# Designing a Minibinder Against a DUF7508 Domain Protein

An exposed methionine is the landmark of this site. It sits in a loop between a serine and a lysine, with arginines close by, so a binder has to combine greasy contact with negative charge. The target is a DUF7508 domain-containing protein from the TACK group.

Target: MLNRDNTWSDWLDFNEETISKIPQSAGVYMMHASMKILFIGGSENIKKSIQEKEKEPCISKATRVRYMQTGSYEQVSEDLIKDYQDRHEGNIPQCMSVG

Starting design, an 88-residue minibinder: QKLSREQIERIADKYPKEIQEAVEDAKKSGGDADENFDILVLEPEGFDASEFQELAKYFKEVIKQLAKEGKNKNLKRAFIEFMRKLIQ

Structures and binding outcomes alike were computed by a structure prediction model, and nothing here was measured.

The methionine is the target's M35. In the starting design, the binder's helix 2 laid E18 on H32 and M35 and paired it with R64 in a salt bridge, while E21 and D25 reached S34. In the following loop, F37 covered M35, D34 bridged to K36, and D38 bridged to R87 and paired backbone to backbone with M35. Each substitution below was tried on the working design, the best found so far. Try to guess each outcome before reading it.

## 1. E35P/L40S/V41I/K85S

This candidate changed a loop residue (E35), two residues in helix 3 (L40 and V41) and one in helix 5 (K85). None of the four had a steady target contact. The candidate was predicted to bind better and became the working design. S40 now hydrogen-bonded to R87. I41 packed against W11, H32, M35, K36 and I37, and its backbone hydrogen-bonded to W11. P35 only grazed H88, and S85 touched nothing. The added nonpolar contact at I41 probably helped, but the four changes were not separated.

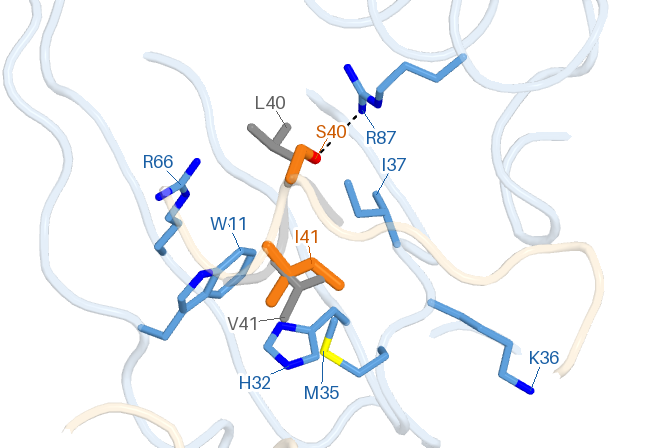
Substitutions V41I and L40S, with old side chains in gray, new ones in orange, and target residues including W11, M35 and R87 in blue. Only one of the repeated predictions is pictured each time, with dashes for its possible hydrogen bonds; only those that persist from model to model count as bonds in the text.

## 2. A22L

A22, in the middle of helix 2, made only slight contact with S34 and M35. With leucine there, the modelled interaction got stronger, and A22L was carried forward. L22 packed firmly on M35. A larger nonpolar side chain against an exposed methionine is a likely reason. Nearby, K17 lost a salt bridge with D13 that it had gained in the previous round.

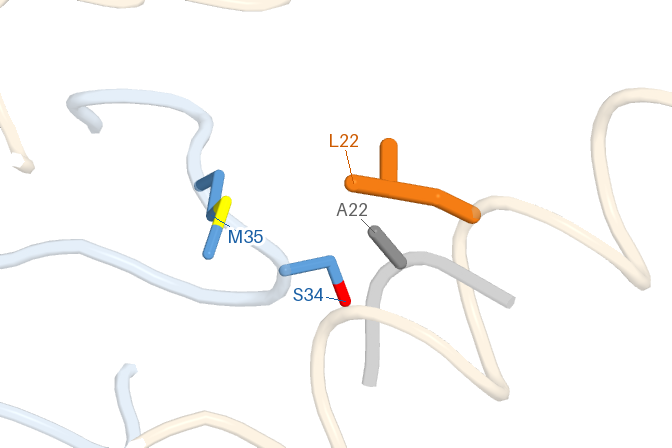
Substitution A22L beside the target's S34 and M35.

## 3. K17R

K17, near the start of helix 2, now had no steady target contact. Arginine kept the positive charge on a longer side chain. Predicted affinity was essentially unchanged, so the working design stayed as it was. R17 rested on T63, a contact that apparently added little.

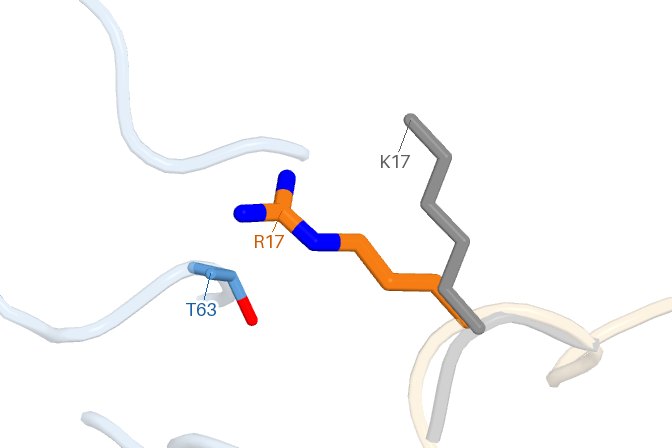
Substitution K17R near the target's T63.

## 4. E18S

E18 packed on H32, S34 and M35 and formed a salt bridge with R64. Serine is smaller and uncharged. The candidate was predicted to bind far more weakly and was dropped. S18 kept only its packing on M35. Losing the charge opposite R64 is the likeliest cause.

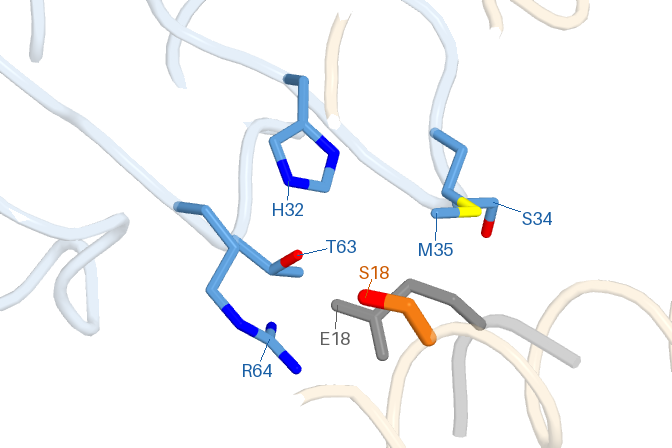
Substitution E18S near the target's H32, M35 and R64.

## 5. K17R/E18S/D25E

All three positions lie on helix 2. K17 had no steady contact, E18 held R64 as before, and D25 formed a salt bridge with K36. The candidate ranked far worse and was not kept. The model could not place it with confidence, so its contacts cannot be read. E18S alone had already done great harm and K17R alone almost none, which makes E18S the main suspect; D25E was never isolated.

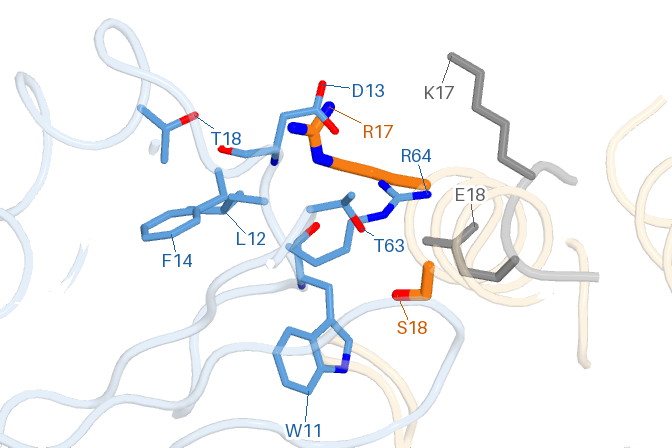
Substitutions E18S and K17R, with the variant laid onto the earlier design's pose, near the target's D13, T63 and R64.

## 6. E18D

Here E18 became aspartate, which keeps the negative charge on a shorter side chain. Predicted affinity fell, though not as far as with serine, and the working design stood. D18 still bridged to R64 and gained a hydrogen bond to the backbone of S34, but it no longer packed on H32. The shorter reach probably cost useful contact.

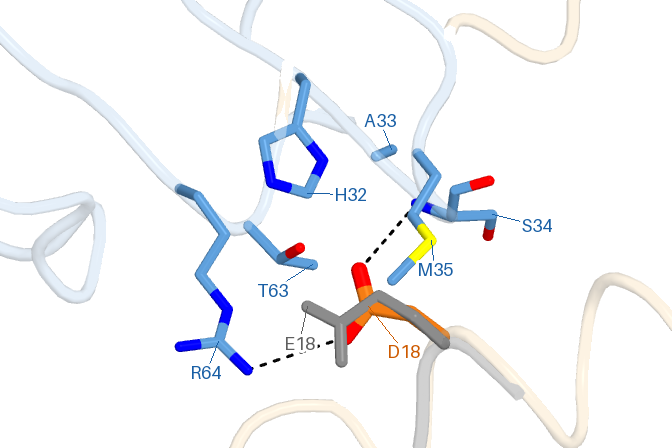
Substitution E18D near the target's H32, S34, M35 and R64.

## 7. E21I

E21, one helical turn beyond E18, hydrogen-bonded to S34. Isoleucine replaced it with a branched, nonpolar side chain. The candidate was predicted to bind worse and was set aside. I21 merely brushed S34, while L42 of the binder picked up packing on M35. Isoleucine's side chain cannot hydrogen-bond to a serine, which plausibly explains the loss.

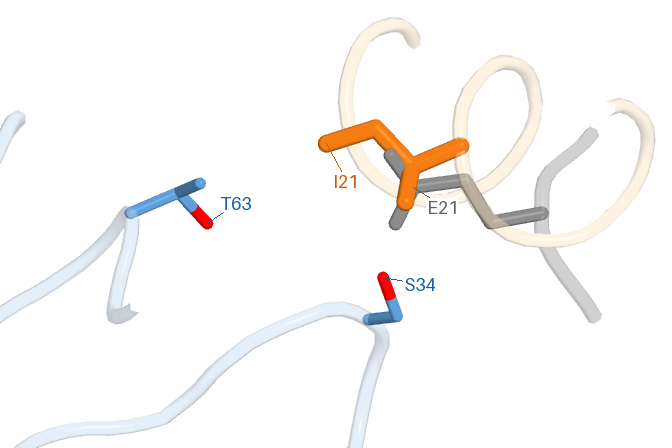
Substitution E21I near the target's S34 and T63.

## 8. L42F

L42, in helix 3, made light contact with M35. Phenylalanine offered a larger, aromatic surface. The modelled interaction became far weaker, so leucine stayed. F42 did pack on M35, and E18 and L22 shifted their contacts slightly. The contact list does not explain so large a drop; the ring's extra bulk may have been hard to accommodate.

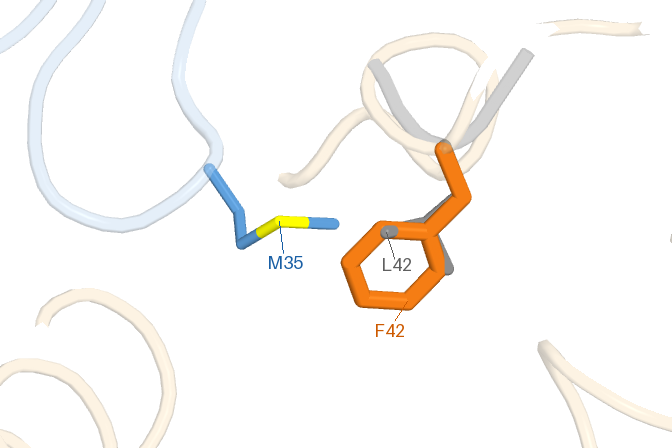
Substitution L42F beside the target's M35.

## 9. K17R/E18S/E61K

This candidate joined two familiar helix 2 substitutions to E61K in helix 4. Neither K17 nor E61 had a steady target contact, whereas E18 held R64 and packed on H32, S34 and M35. It was predicted to bind far worse and went no further. The pose was too uncertain to interpret. E18S was again the likeliest culprit, given its result alone.

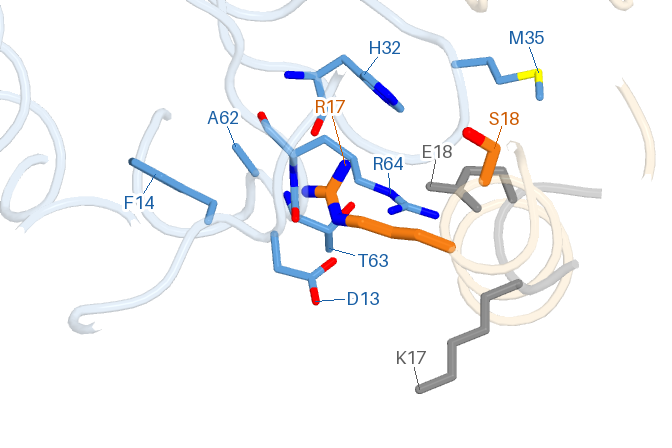
Substitutions E18S and K17R, with the variant laid onto the earlier design's pose, near the target's H32, M35 and R64.

## 10. E21R/D38E/E43G

E21 hydrogen-bonded to S34. D38, in the loop, bridged to R87, bonded to H88 and paired its backbone with that of M35. E43, in helix 3, bridged to R66. Predicted affinity fell sharply with all three replaced, and the working design was retained. No reliable pose emerged. Two acids had been removed from a site rich in arginine, a plausible cause, but the three effects cannot be separated.

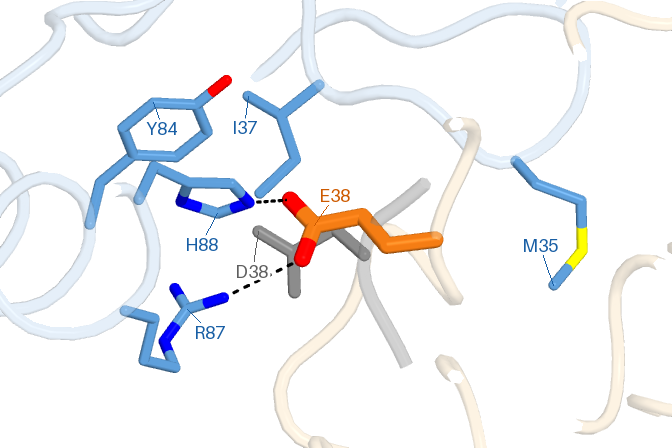
Substitution D38E near the target's M35, R87 and H88.

## 11. E18K/D25N/L42Y/E43Q

Three of these positions carried acids in salt bridges: E18 with R64, D25 with K36 and E43 with R66. The fourth, L42, lightly touched M35. The candidate ranked far worse and was rejected, again without a trustworthy pose. All three negative charges were gone, and K18 would have put like charge near R64. That probably mattered, though no single change can be blamed.

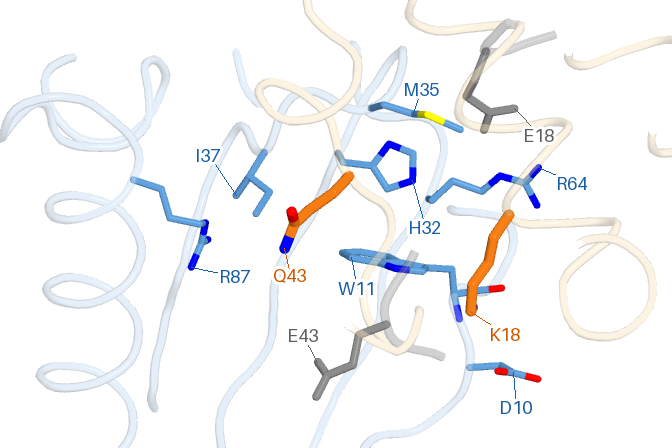
Substitutions E18K and E43Q, with the variant laid onto the earlier design's pose, near the target's M35, R64 and R87.

## 12. S29N/I41A/L86R

I41 packed on W11, H32, M35, K36 and I37, with a backbone hydrogen bond to W11. S29 in helix 2 and L86 in helix 5 had no steady target contact. The candidate was predicted to bind far more weakly and was discarded. A41 kept only I37, and contacts to W11 and R66 from neighboring residues also disappeared. Alanine's small side chain likely left a gap, although the other two substitutions may have contributed.

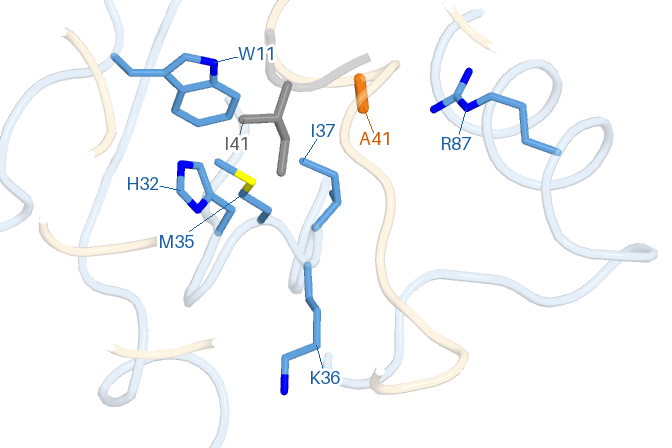
Substitution I41A near the target's W11, H32, M35 and I37.

## 13. K17R/I39P/A78S

These substitutions fell in helices 2, 3 and 5, and none of the old residues steadily touched the target. The candidate was predicted to bind more tightly and became the working design. None of the new side chains touched the target either. Instead, L22 added packing on S34, and L42 now packed properly on M35. The contacts do not show how the substitutions produced this, and K17R alone had made almost no difference earlier.

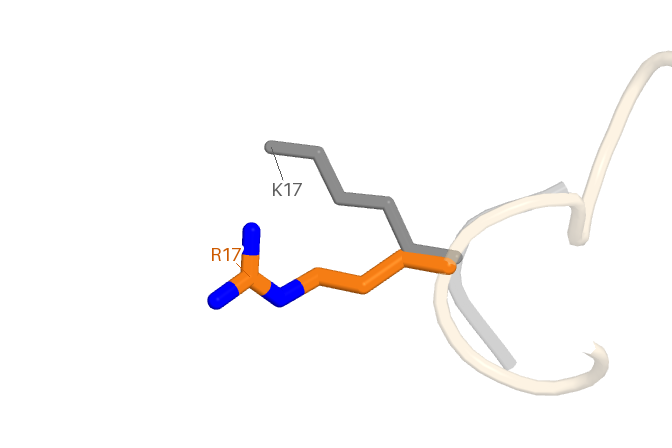
Substitution K17R, with no target residue close enough to be drawn.

## 14. E21D/F37H/L42V/E43D

E21 hydrogen-bonded to S34, F37 and L42 packed on M35, and E43 bridged to R66. Each was swapped for a smaller or more polar relative. The candidate ranked far worse and was dropped. D21 kept its bond to S34 and V42 its packing on M35, but H37 only skimmed M35, and D43 lost R66. Weaker nonpolar cover and a missing salt bridge plausibly combined.

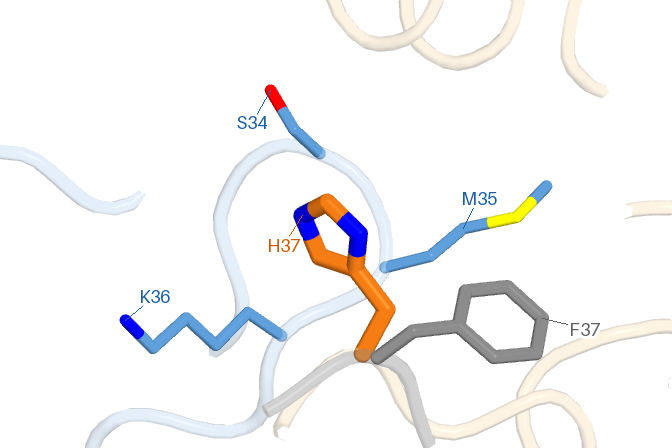
Substitution F37H near the target's S34, M35 and K36.

## 15. E18D/L22A/I41V/P44V

Four contact residues changed: E18, held by R64; L22, on S34 and M35; I41, on its five-residue patch; and P44, a loop residue on W11 and R66. Predicted affinity fell, and the working design stood. D18 kept the salt bridge, but A22 barely met S34, V41 lost K36, and V44 touched nothing. The shared loss of side-chain size is a reasonable explanation, with no way to divide it.

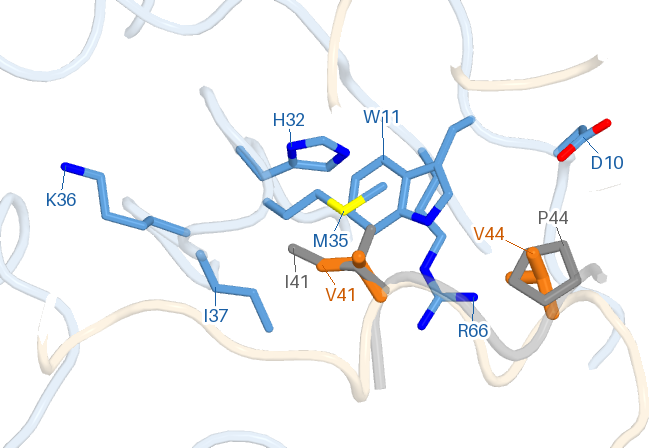
Substitutions I41V and P44V near the target's W11, M35, K36 and R66.

## 16. E18D/L22A/N36D/V62T

E18D and L22A returned, joined by N36D in the loop, where N36 packed on K36, and V62T in helix 4, which had no target contact. The modelled interaction got weaker, and nothing was carried forward. D18 still bridged to R64, A22 lost M35, and D36 stayed on K36, while D25 lost its salt bridge to that lysine. Reduced packing on helix 2 probably contributed.

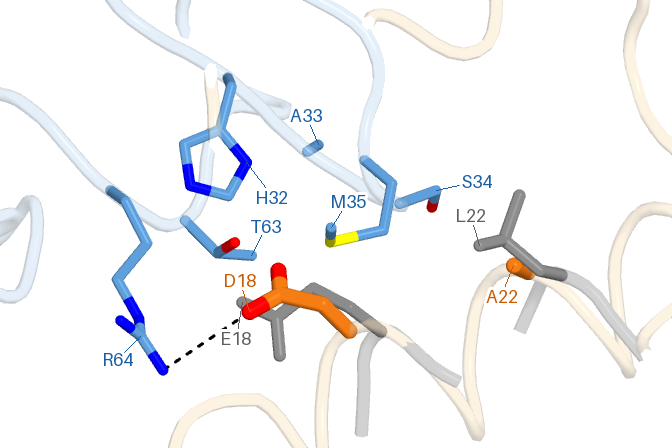
Substitutions E18D and L22A near the target's H32, S34, M35 and R64.

## 17. K27A/N36D/Q65R

N36 packed on K36, whereas K27 in helix 2 and Q65 in helix 4 touched nothing on the target. The candidate was predicted to bind worse and was not adopted. D36 still packed on K36, but D25 lost its salt bridge to K36 and D34 its packing there. An extra acid beside K36 may have disturbed the existing ones, though the other substitutions leave that uncertain.

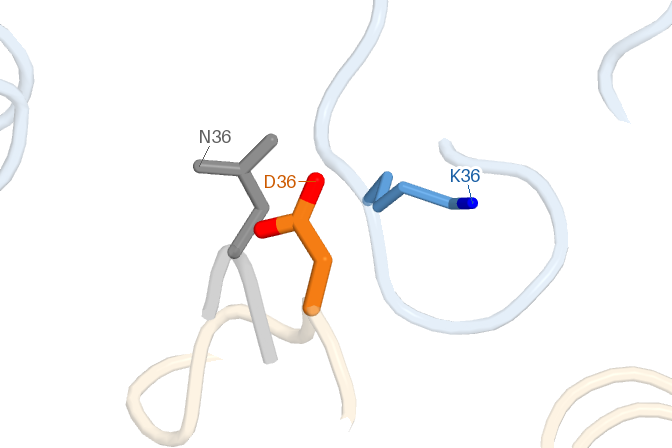
Substitution N36D, with the old binder laid onto the new pose, beside the target's K36.

## 18. E18S

This was the earlier serine substitution, now on the improved working design. E18 again packed on H32, S34 and M35 and bridged to R64. The candidate was predicted to bind far worse, and glutamate stayed. S18 kept S34 and M35 but lost H32 and the salt bridge. As before, the missing charge is the likeliest reason.

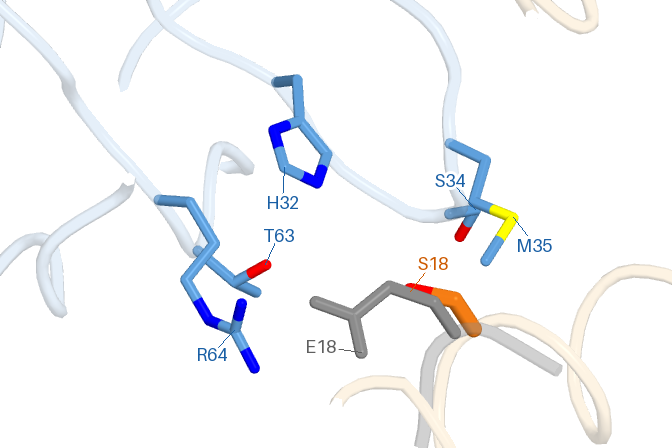
Substitution E18S near the target's H32, S34, M35 and R64.

## The best design

The overall best was the candidate from section 13, which carried the substitutions of sections 1, 2 and 13. It was predicted to bind far better than the starting design, with a confidently modelled interface.

Final design: QKLSREQIERIADKYPREIQELVEDAKKSGGDADPNFDPSILEPEGFDASEFQELAKYFKEVIKQLAKEGKNKNLKRSFIEFMRSLIQ

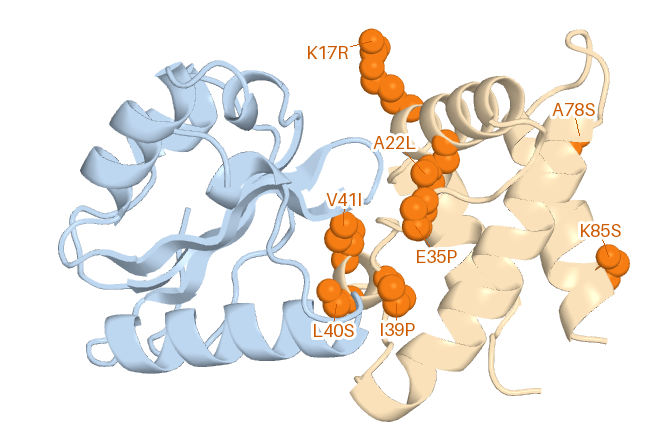
The whole final complex, with the target in pale blue, the binder in pale orange, and side chains that differ from the start as orange spheres.

## What this target wants from a binder

The predictions favor a nonpolar cover over M35 ringed by well-placed acids. The clearest position is 18: glutamate was best, aspartate alone was worse, and serine alone was far worse on two backgrounds. Charge near R64 seems necessary, and so does reach.

At 21, keep a side chain that can hydrogen-bond to S34; isoleucine alone cost predicted affinity. At 22, leucine beat alanine directly, and both candidates that reverted it ranked worse, though alongside other changes. At 42, leucine suited M35 and phenylalanine alone did not, so more contact is not always better. Isoleucine at 41 appeared in a winning group, and candidates with valine or alanine there lost, always in company.

The evidence is softer for F37 on M35, D25 at K36, D38 at R87 and E43 at R66. They were replaced only in groups, and every such group ranked far worse. Keeping them is the cautious choice, as is keeping N36. Position 17 tolerated either lysine or arginine.

Avoid removing acids that face the target's arginines, shrinking the nonpolar side chains around M35, or adding bulk there without testing it alone.